BolA is a bacterial protein associated with cell shape and division, and here it was the target of a 67-residue helical minibinder.

Target sequence: MTSEEIEQLVQDSLDLAEVRVSLEGGHASVIAVSERFADMSRVKKQQLVYGPLKPMITSGELHAVSIKTYTPVEWQRQKKLGMLS

Starting binder: SEEEEVEEAQERFWPLFQKVLAKNEKGPKKLIELAERVIRKMEENPGNAEKILNYGIKAFKKIAKQQ

A model of the two together, with the target as the first chain:
């Protein structure tokens, strides 16, 4: 299983503006961007992105998942902060 | 407010769920189903968020001990 396959699964299951996945030893780090998150609690956003990943977690293909969610505005700000020293 | 208490309880619960899930080699499906149930119960019963949090913590400990 590759990070690209996980990105595609999440993208196909959810209508998100952007999905980025990195894999390290069965741990997937997911960034999800959507305007949908503007009106959701932090935990509800986590649950939304977890939904498509649950089968891979239950099968053991993924051991752990870290999820970060952003609106497009938040993501733009996050990229700007990451460019600063 | 009750809404703030629910959000606070959920934010305390979710990292614990993630930590338990990451260490659990047995029955991740039960942990995920439990976590979803706890989150939903808090939303359905906002005046009981702390009690529901404590229930979820105890249930996680029980599942983690099952071999």
């Amino acid at each position: 299983m590759t990070s690209e396959e996980i990105e595609q699964l999440v993208q196909d299951s959810l209508d998100l503006a952007e999905v980025r996945v990195s894999l390290e030893g069965g741990h997937a780090s997911v960034i999800a961007v959507s305007e949908r998150f503007a009106d959701m609690s932090r935990v509800k956003k986590q649950q939304l992105v977890y939904g498509p990943l649950k089968p891979m977690i239950t099968s053991g293909e993924l051991h752990a998942v870290s999820i970060k969610t952003y609106t497009p505005v938040e993501w733009q700000r996050q990229k700007k902060l990451g460019m600063l020293s | 407010s009750e809404e703030e208490e629910v959000e606070e309880a959920q934010e305390r619960f979710w990292p614990l769920f993630q930590k338990v899930l990451a260490k659990n080699e047995k029955g991740p499906k039960k942990l995920i189903e439990l976590a979803e149930r706890v989150i939903r119960k808090m939303e359905e019963n906002p005046g009981n968020a702390e009690k529901i949090l404590n229930y979820g913590i105890k249930a996680f400990k029980k599942i983690a001990k099952q071999q």

The site lay mainly on a helical stretch of the target running from R42 to T58, bordered by loop residues S41, G60 and H63 and strand residues A64 and V65. The binder met it with two helices. From helix 1, Q10 rested on target V43, L21 touched I57, and W14 lay against V43, Q46, Q47 and Y50, with a hydrogen bond to Q46. From helix 2, P28, K29 and I32 covered the target's K54, I57 and T58, while E36 and E43 formed salt bridges with its K54 and K44.

All structures and binding effects described here came from computation, not experiment. Each trial altered the baseline, the best design up to that point, and was compared with it.

## Trial 1: L21W

L21W, in helix 1, was predicted to be very harmful. The leucine had rested against target I57, but with tryptophan the model could not place the binder reliably. The bulky indole probably did not fit the available space, and the baseline was kept.

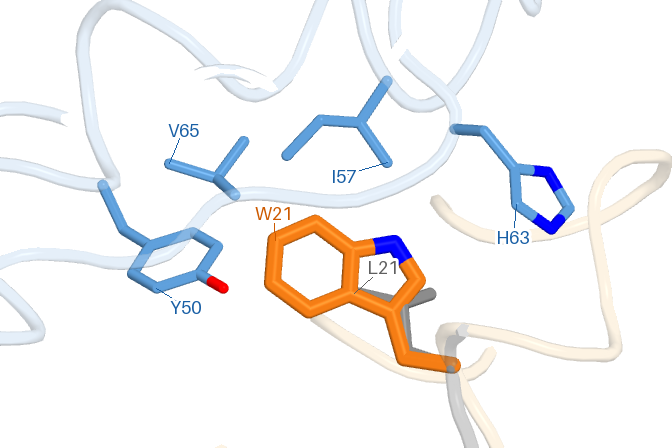
L21W overlaid on the baseline pose near target Y50, I57, H63 and V65, with the old side chain gray, the new one orange and target residues blue. These views use one predicted model apiece and draw its polar contacts as dashes; the text goes by what most predictions agree on, which may be fewer bonds.

## Trial 2: Q18L/E25R

Q18L/E25R made the design more likely to bind, by the model. In helix 1, Q18 had grazed target Y50 and V65, and leucine did likewise while also brushing Q46. In the following loop, E25 had no lasting partner, whereas arginine lay against target H63 and hydrogen-bonded to it. Leucine may have suited its largely nonpolar surroundings, and arginine offered reach and hydrogen-bond donors. Their contributions could not be separated, and both entered the baseline.

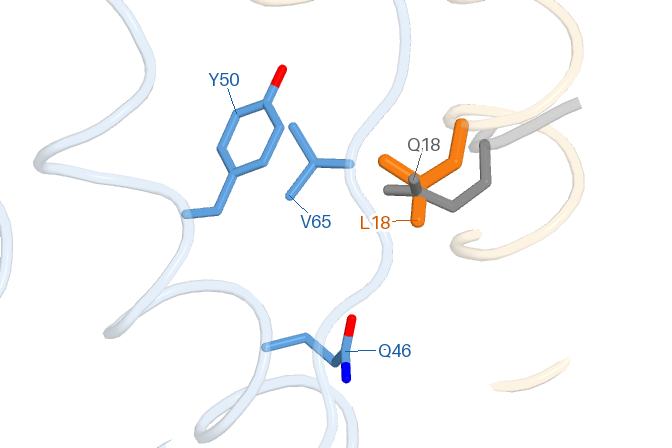
Q18L beside target Q46, Y50 and V65.

## Trial 3: F17W/A22P

Together, F17W and A22P in helix 1 were predicted to impair binding severely. Tryptophan kept the phenylalanine's contact with target Y50, but proline lost the alanine's light touch on target H63 and A64. Proline lacks a backbone amide hydrogen and may have distorted the end of the helix, although this trial alone could not assign the blame. Neither change was retained.

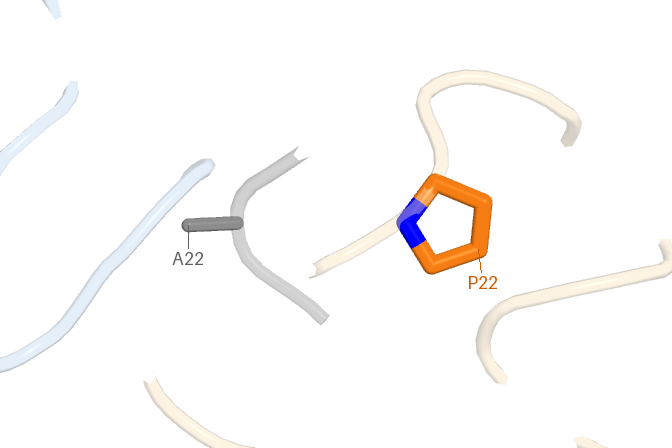
A22P, with the baseline binder overlaid on the variant's pose.

## Trial 4: F17W

On its own, F17W was predicted to be harmful and was rejected. Either ring lay against target Y50, but with tryptophan the binder's P28 lost contact with target I57, suggesting that the larger ring shifted the neighboring helix. The penalty was smaller than in trial 3, so A22P had probably added damage of its own.

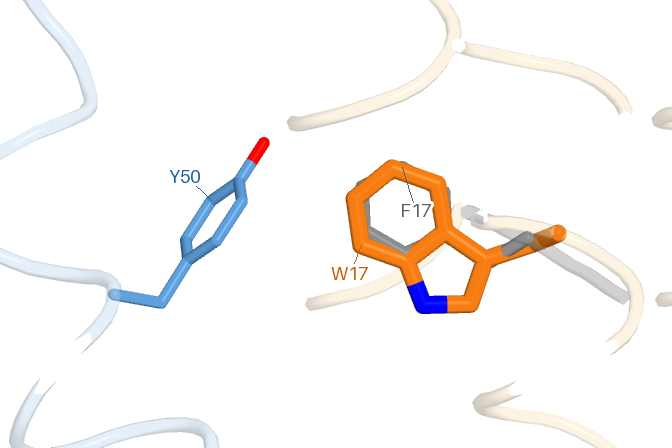
F17W next to target Y50.

## Trial 5: E11D/K62R

The model rated E11D/K62R more likely to bind, and the pair was carried forward. E11, in helix 1, had leaned on target R42, and aspartate kept that contact while adding a salt bridge. The shorter side chain may have positioned its carboxylate better. Position 62, in helix 3, made no persistent target contact with either residue. E11D thus offered the more visible explanation, but it was not tested alone.

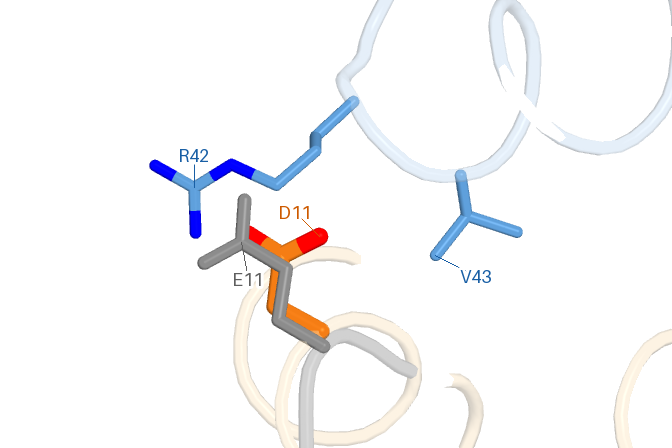
E11D near target R42 and V43.

## Trial 6: R25F/E43D

A large loss of binding was predicted for R25F/E43D. Phenylalanine in the loop still lay against target H63, and aspartate in helix 2 preserved the salt bridge to target K44. The binder's A22, however, lost contact with target A64. A rigid, nonpolar ring may have seated the loop less well than arginine, but the contacts did not fully explain the drop. The pair was discarded.

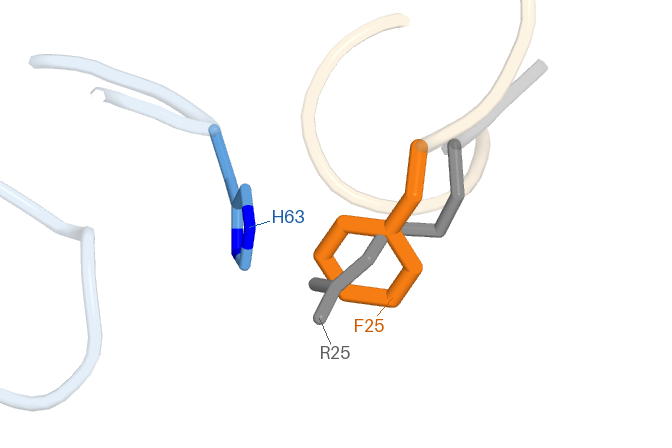
R25F beside target H63.

## Trial 7: E7Q

E7Q, early in helix 1, left the design far less likely to bind, by the model, and was dropped. E7 had rested on target S41. Glutamine found no stable partner, and the binder adopted a different pose. Because the two side chains are similar in size, the negative charge may have mattered, perhaps through attraction to the target's nearby R42 and K44.

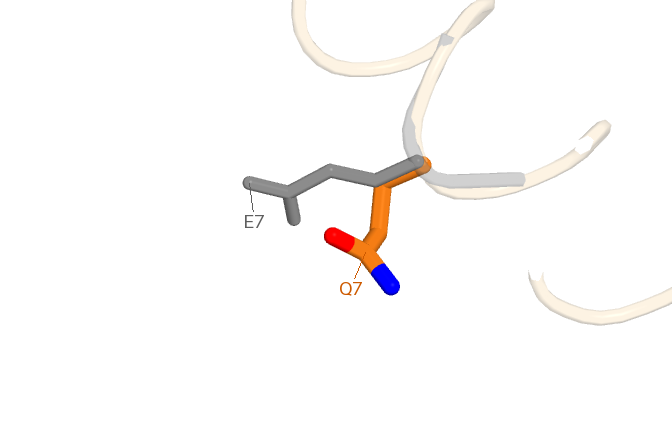
E7Q, with the baseline binder overlaid on the variant's pose.

## Trial 8: I32K

I32K, in helix 2, was predicted to be highly harmful. Isoleucine had sat against target Y50 and I57, and with lysine no dependable binding arrangement emerged. The change would have put a positive charge on a hydrophobic patch beside target K54, a likely source of the trouble. Isoleucine stayed.

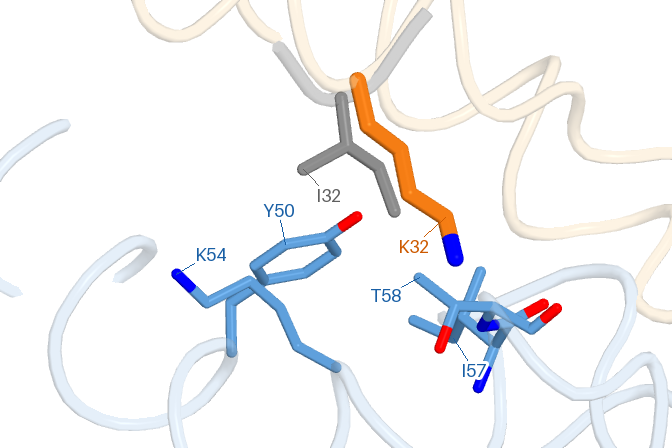
I32K overlaid on the baseline pose near target Y50, K54, I57 and T58.

## Trial 9: L21V

L21V was predicted to improve binding and joined the baseline. Leucine had pressed against target Y50 and I57, whereas valine only skimmed these residues and H63. Meanwhile, in helix 2, I32 gained contact with target K54 and I39 with target Q47. Taken with the result for tryptophan, this suggested that less bulk at position 21 let the rest of the binder settle closer.

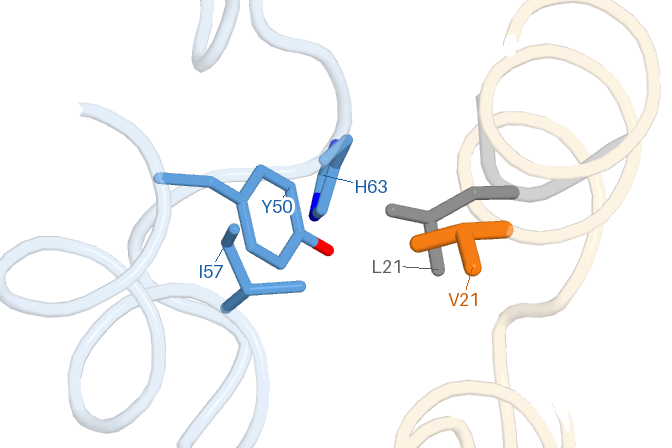
L21V near target Y50, I57 and H63.

## Trial 10: P28A

At the start of helix 2, P28A was predicted to be helpful. Proline had touched target I57 and T58, and alanine kept only I57. Elsewhere, the binder's R25 recovered its hydrogen bond to target H63, and I32 gained contact with target I57. Removing the proline ring may have let the loop and helix adjust to the surface. The change was adopted.

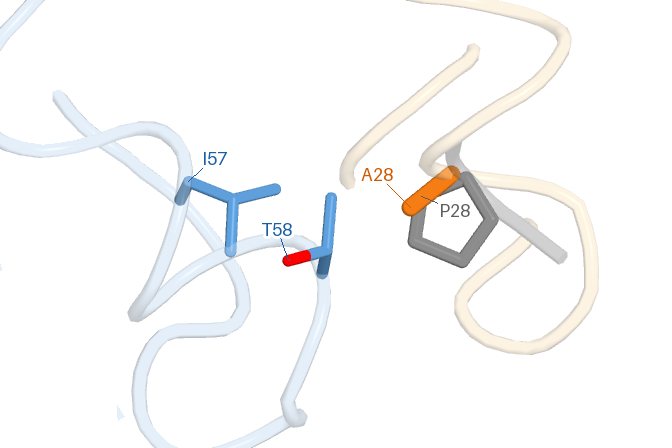
P28A beside target I57 and T58.

## Trial 11: E43D/K58R

E43D/K58R was predicted to be harmless but brought no gain, so the baseline stood. Aspartate again maintained the salt bridge to target K44, and position 58, in helix 3, had no regular target contact before or after. This tolerance pointed to R25F as the likelier culprit in trial 6, although the baseline had changed since then.

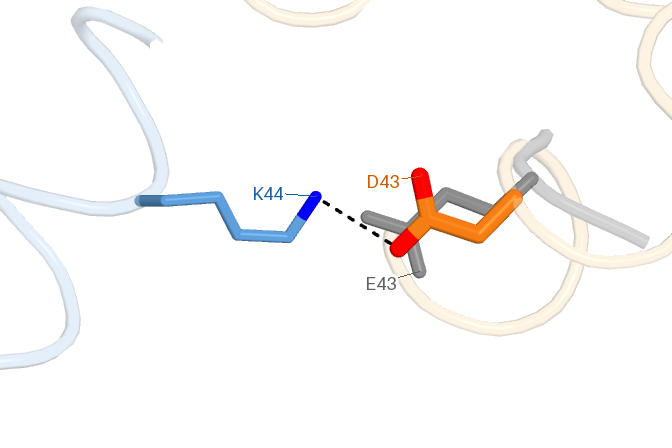
E43D next to target K44.

## Trial 12: Q10N

The model predicted that Q10N, in helix 1, would greatly impair binding. Asparagine still touched target V43, as glutamine had, but the binder's E7 lost target S41 and its A28 lost target I57. These losses lay at opposite ends of the interface, suggesting that shortening the side chain by one methylene disturbed how the whole binder sat. Glutamine was retained.

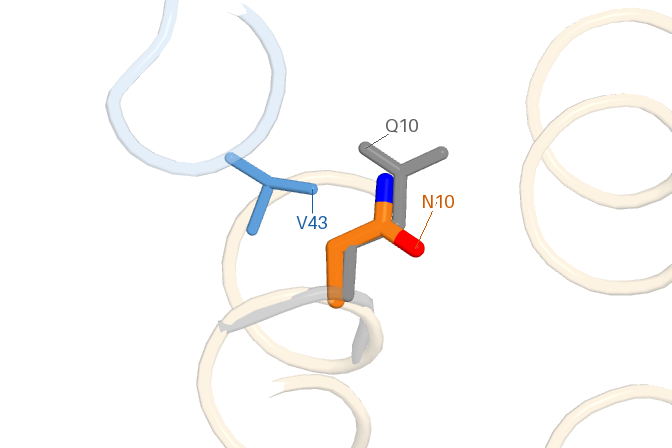
Q10N beside target V43.

## Trial 13: N45E

With N45E, the design was about as likely to bind as before, by the model. This position, in the loop after helix 2, did not consistently touch the target with either residue, so the added charge apparently had little to act on. The change was not kept.

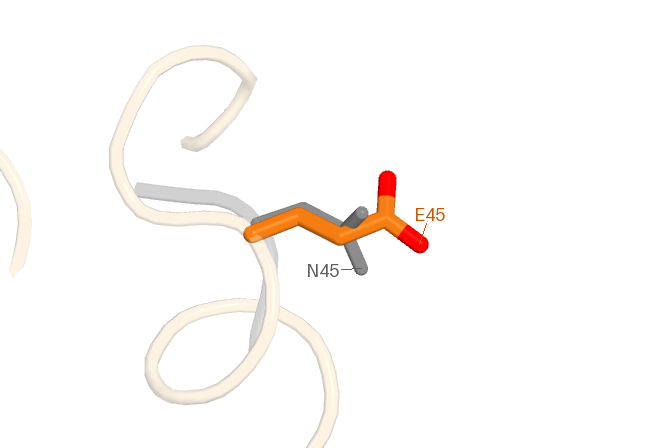
N45E in the binder's loop.

## Trial 14: I39K

I39K, in helix 2, was predicted to weaken binding sharply and was set aside. Isoleucine had fitted against target V43 and Q47, while the lysine variant yielded no trustworthy pose. Replacing a hydrophobic contact with a positive charge near target K44 was probably costly on both counts.

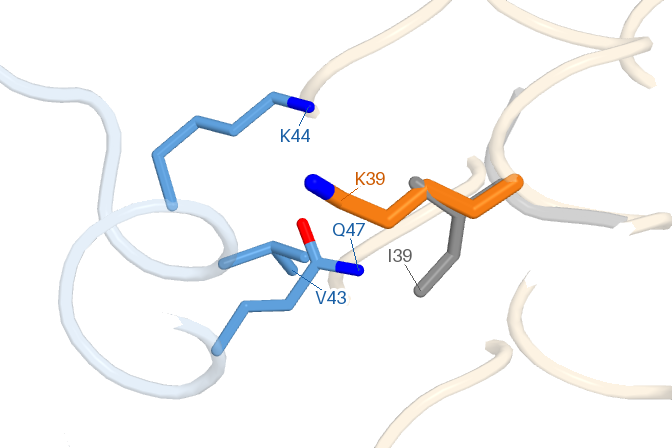
I39K overlaid on the baseline pose near target V43, K44 and Q47.

## Trial 15: I32F

I32F made the design much less likely to bind, by the model. Isoleucine had nestled among target Y50, K54 and I57, but with phenylalanine the binder's placement became uncertain. Since both a charged chain and a hydrophobic ring fared badly here, the site seemed to require a compact shape as well as nonpolar character. The baseline was unchanged.

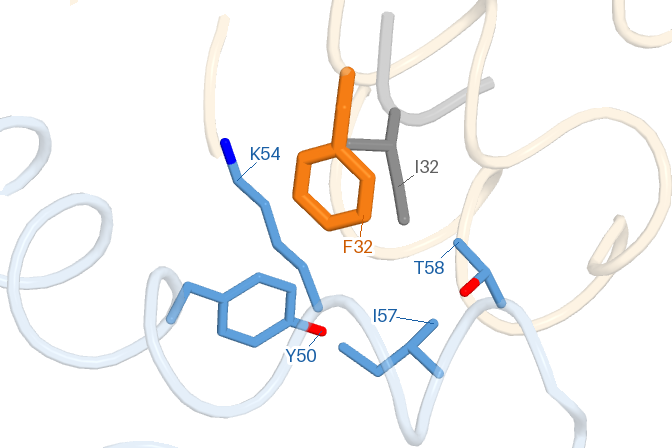
I32F near target Y50, K54, I57 and T58.

## Trial 16: R25G

R25G was predicted to be harmful and was not adopted. Glycine gave up both the packing and the hydrogen bond that arginine had made with target H63, and it may also have loosened the loop. This supported a real contribution from E25R in trial 2.

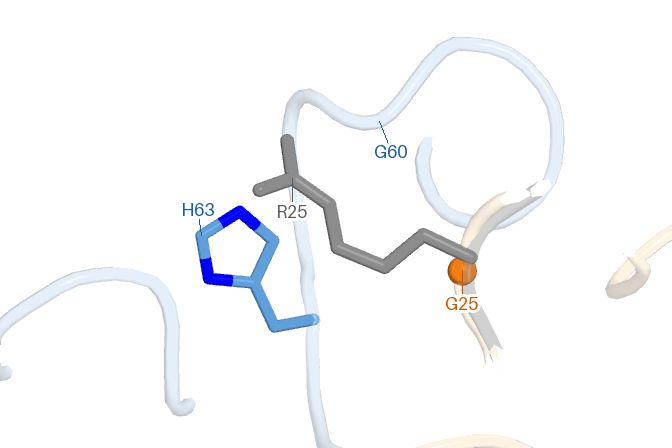
R25G near target G60 and H63.

## Trial 17: E8D/N48S

The model found E8D/N48S harmless, with no advantage over the baseline. Neither position 8 in helix 1 nor position 48 in the loop before helix 3 engaged the target steadily, before or after, which fitted the neutral result. Both were left as they had been.

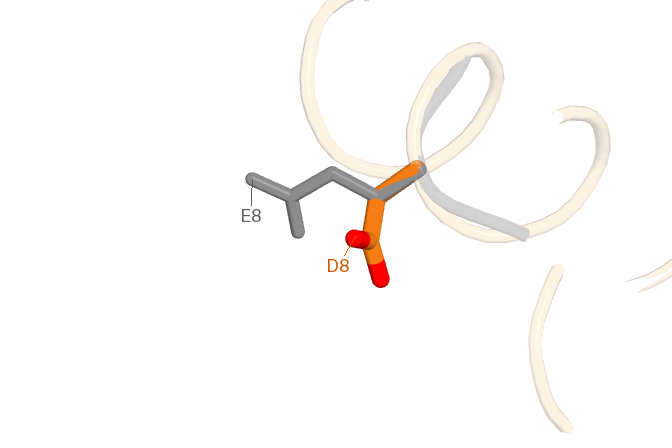
E8D in the binder's first helix.

## The resulting design

The best design was the one from trial 10, carrying E11D/Q18L/L21V/E25R/P28A/K62R. It was far more likely to bind than the starting design, by the model, and its interface was predicted with confidence. D11 still rested on target R42, although the salt bridge seen in trial 5 was no longer evident.

Final binder: SEEEEVEEAQDRFWPLFLKVVAKNRKGAKKLIELAERVIRKMEENPGNAEKILNYGIKAFKRIAKQQ

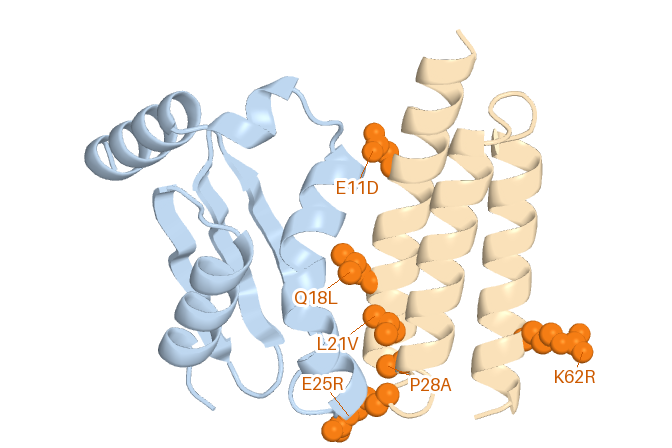
The final complex, with the target pale blue, the binder pale orange and side chains that differ from the start as orange spheres.

## What the target wants from a binder

The predictions favored a closely fitted hydrophobic center over the target's V43, Y50 and I57. The binder supplied it with aromatic W14 and F17, aliphatic L18, and compact, branched I32 and I39. W14, which also hydrogen-bonded to target Q46, was never varied. Near target I57, the smaller V21 and A28 were preferred, apparently because they let neighboring residues make better contact.

Around that center, the predictions favored polar side chains of the right reach: glutamate at 7 by target S41, glutamine at 10 on V43, and arginine at 25 against H63. Acidic residues at binder positions 11, 36 and 43 faced the target's R42, K54 and K44, and either glutamate or aspartate appeared to serve at 43.

The changes to avoid, by the model, were larger aromatic rings at binder positions 17, 21 and 32, lysine at 32 or 39, loss of the charge at 7, a shorter side chain at 10, removal of the arginine at 25 and, probably, proline at 22. Changes at positions 8, 45, 48 and 58, which made no lasting contact with the target, had little predicted effect.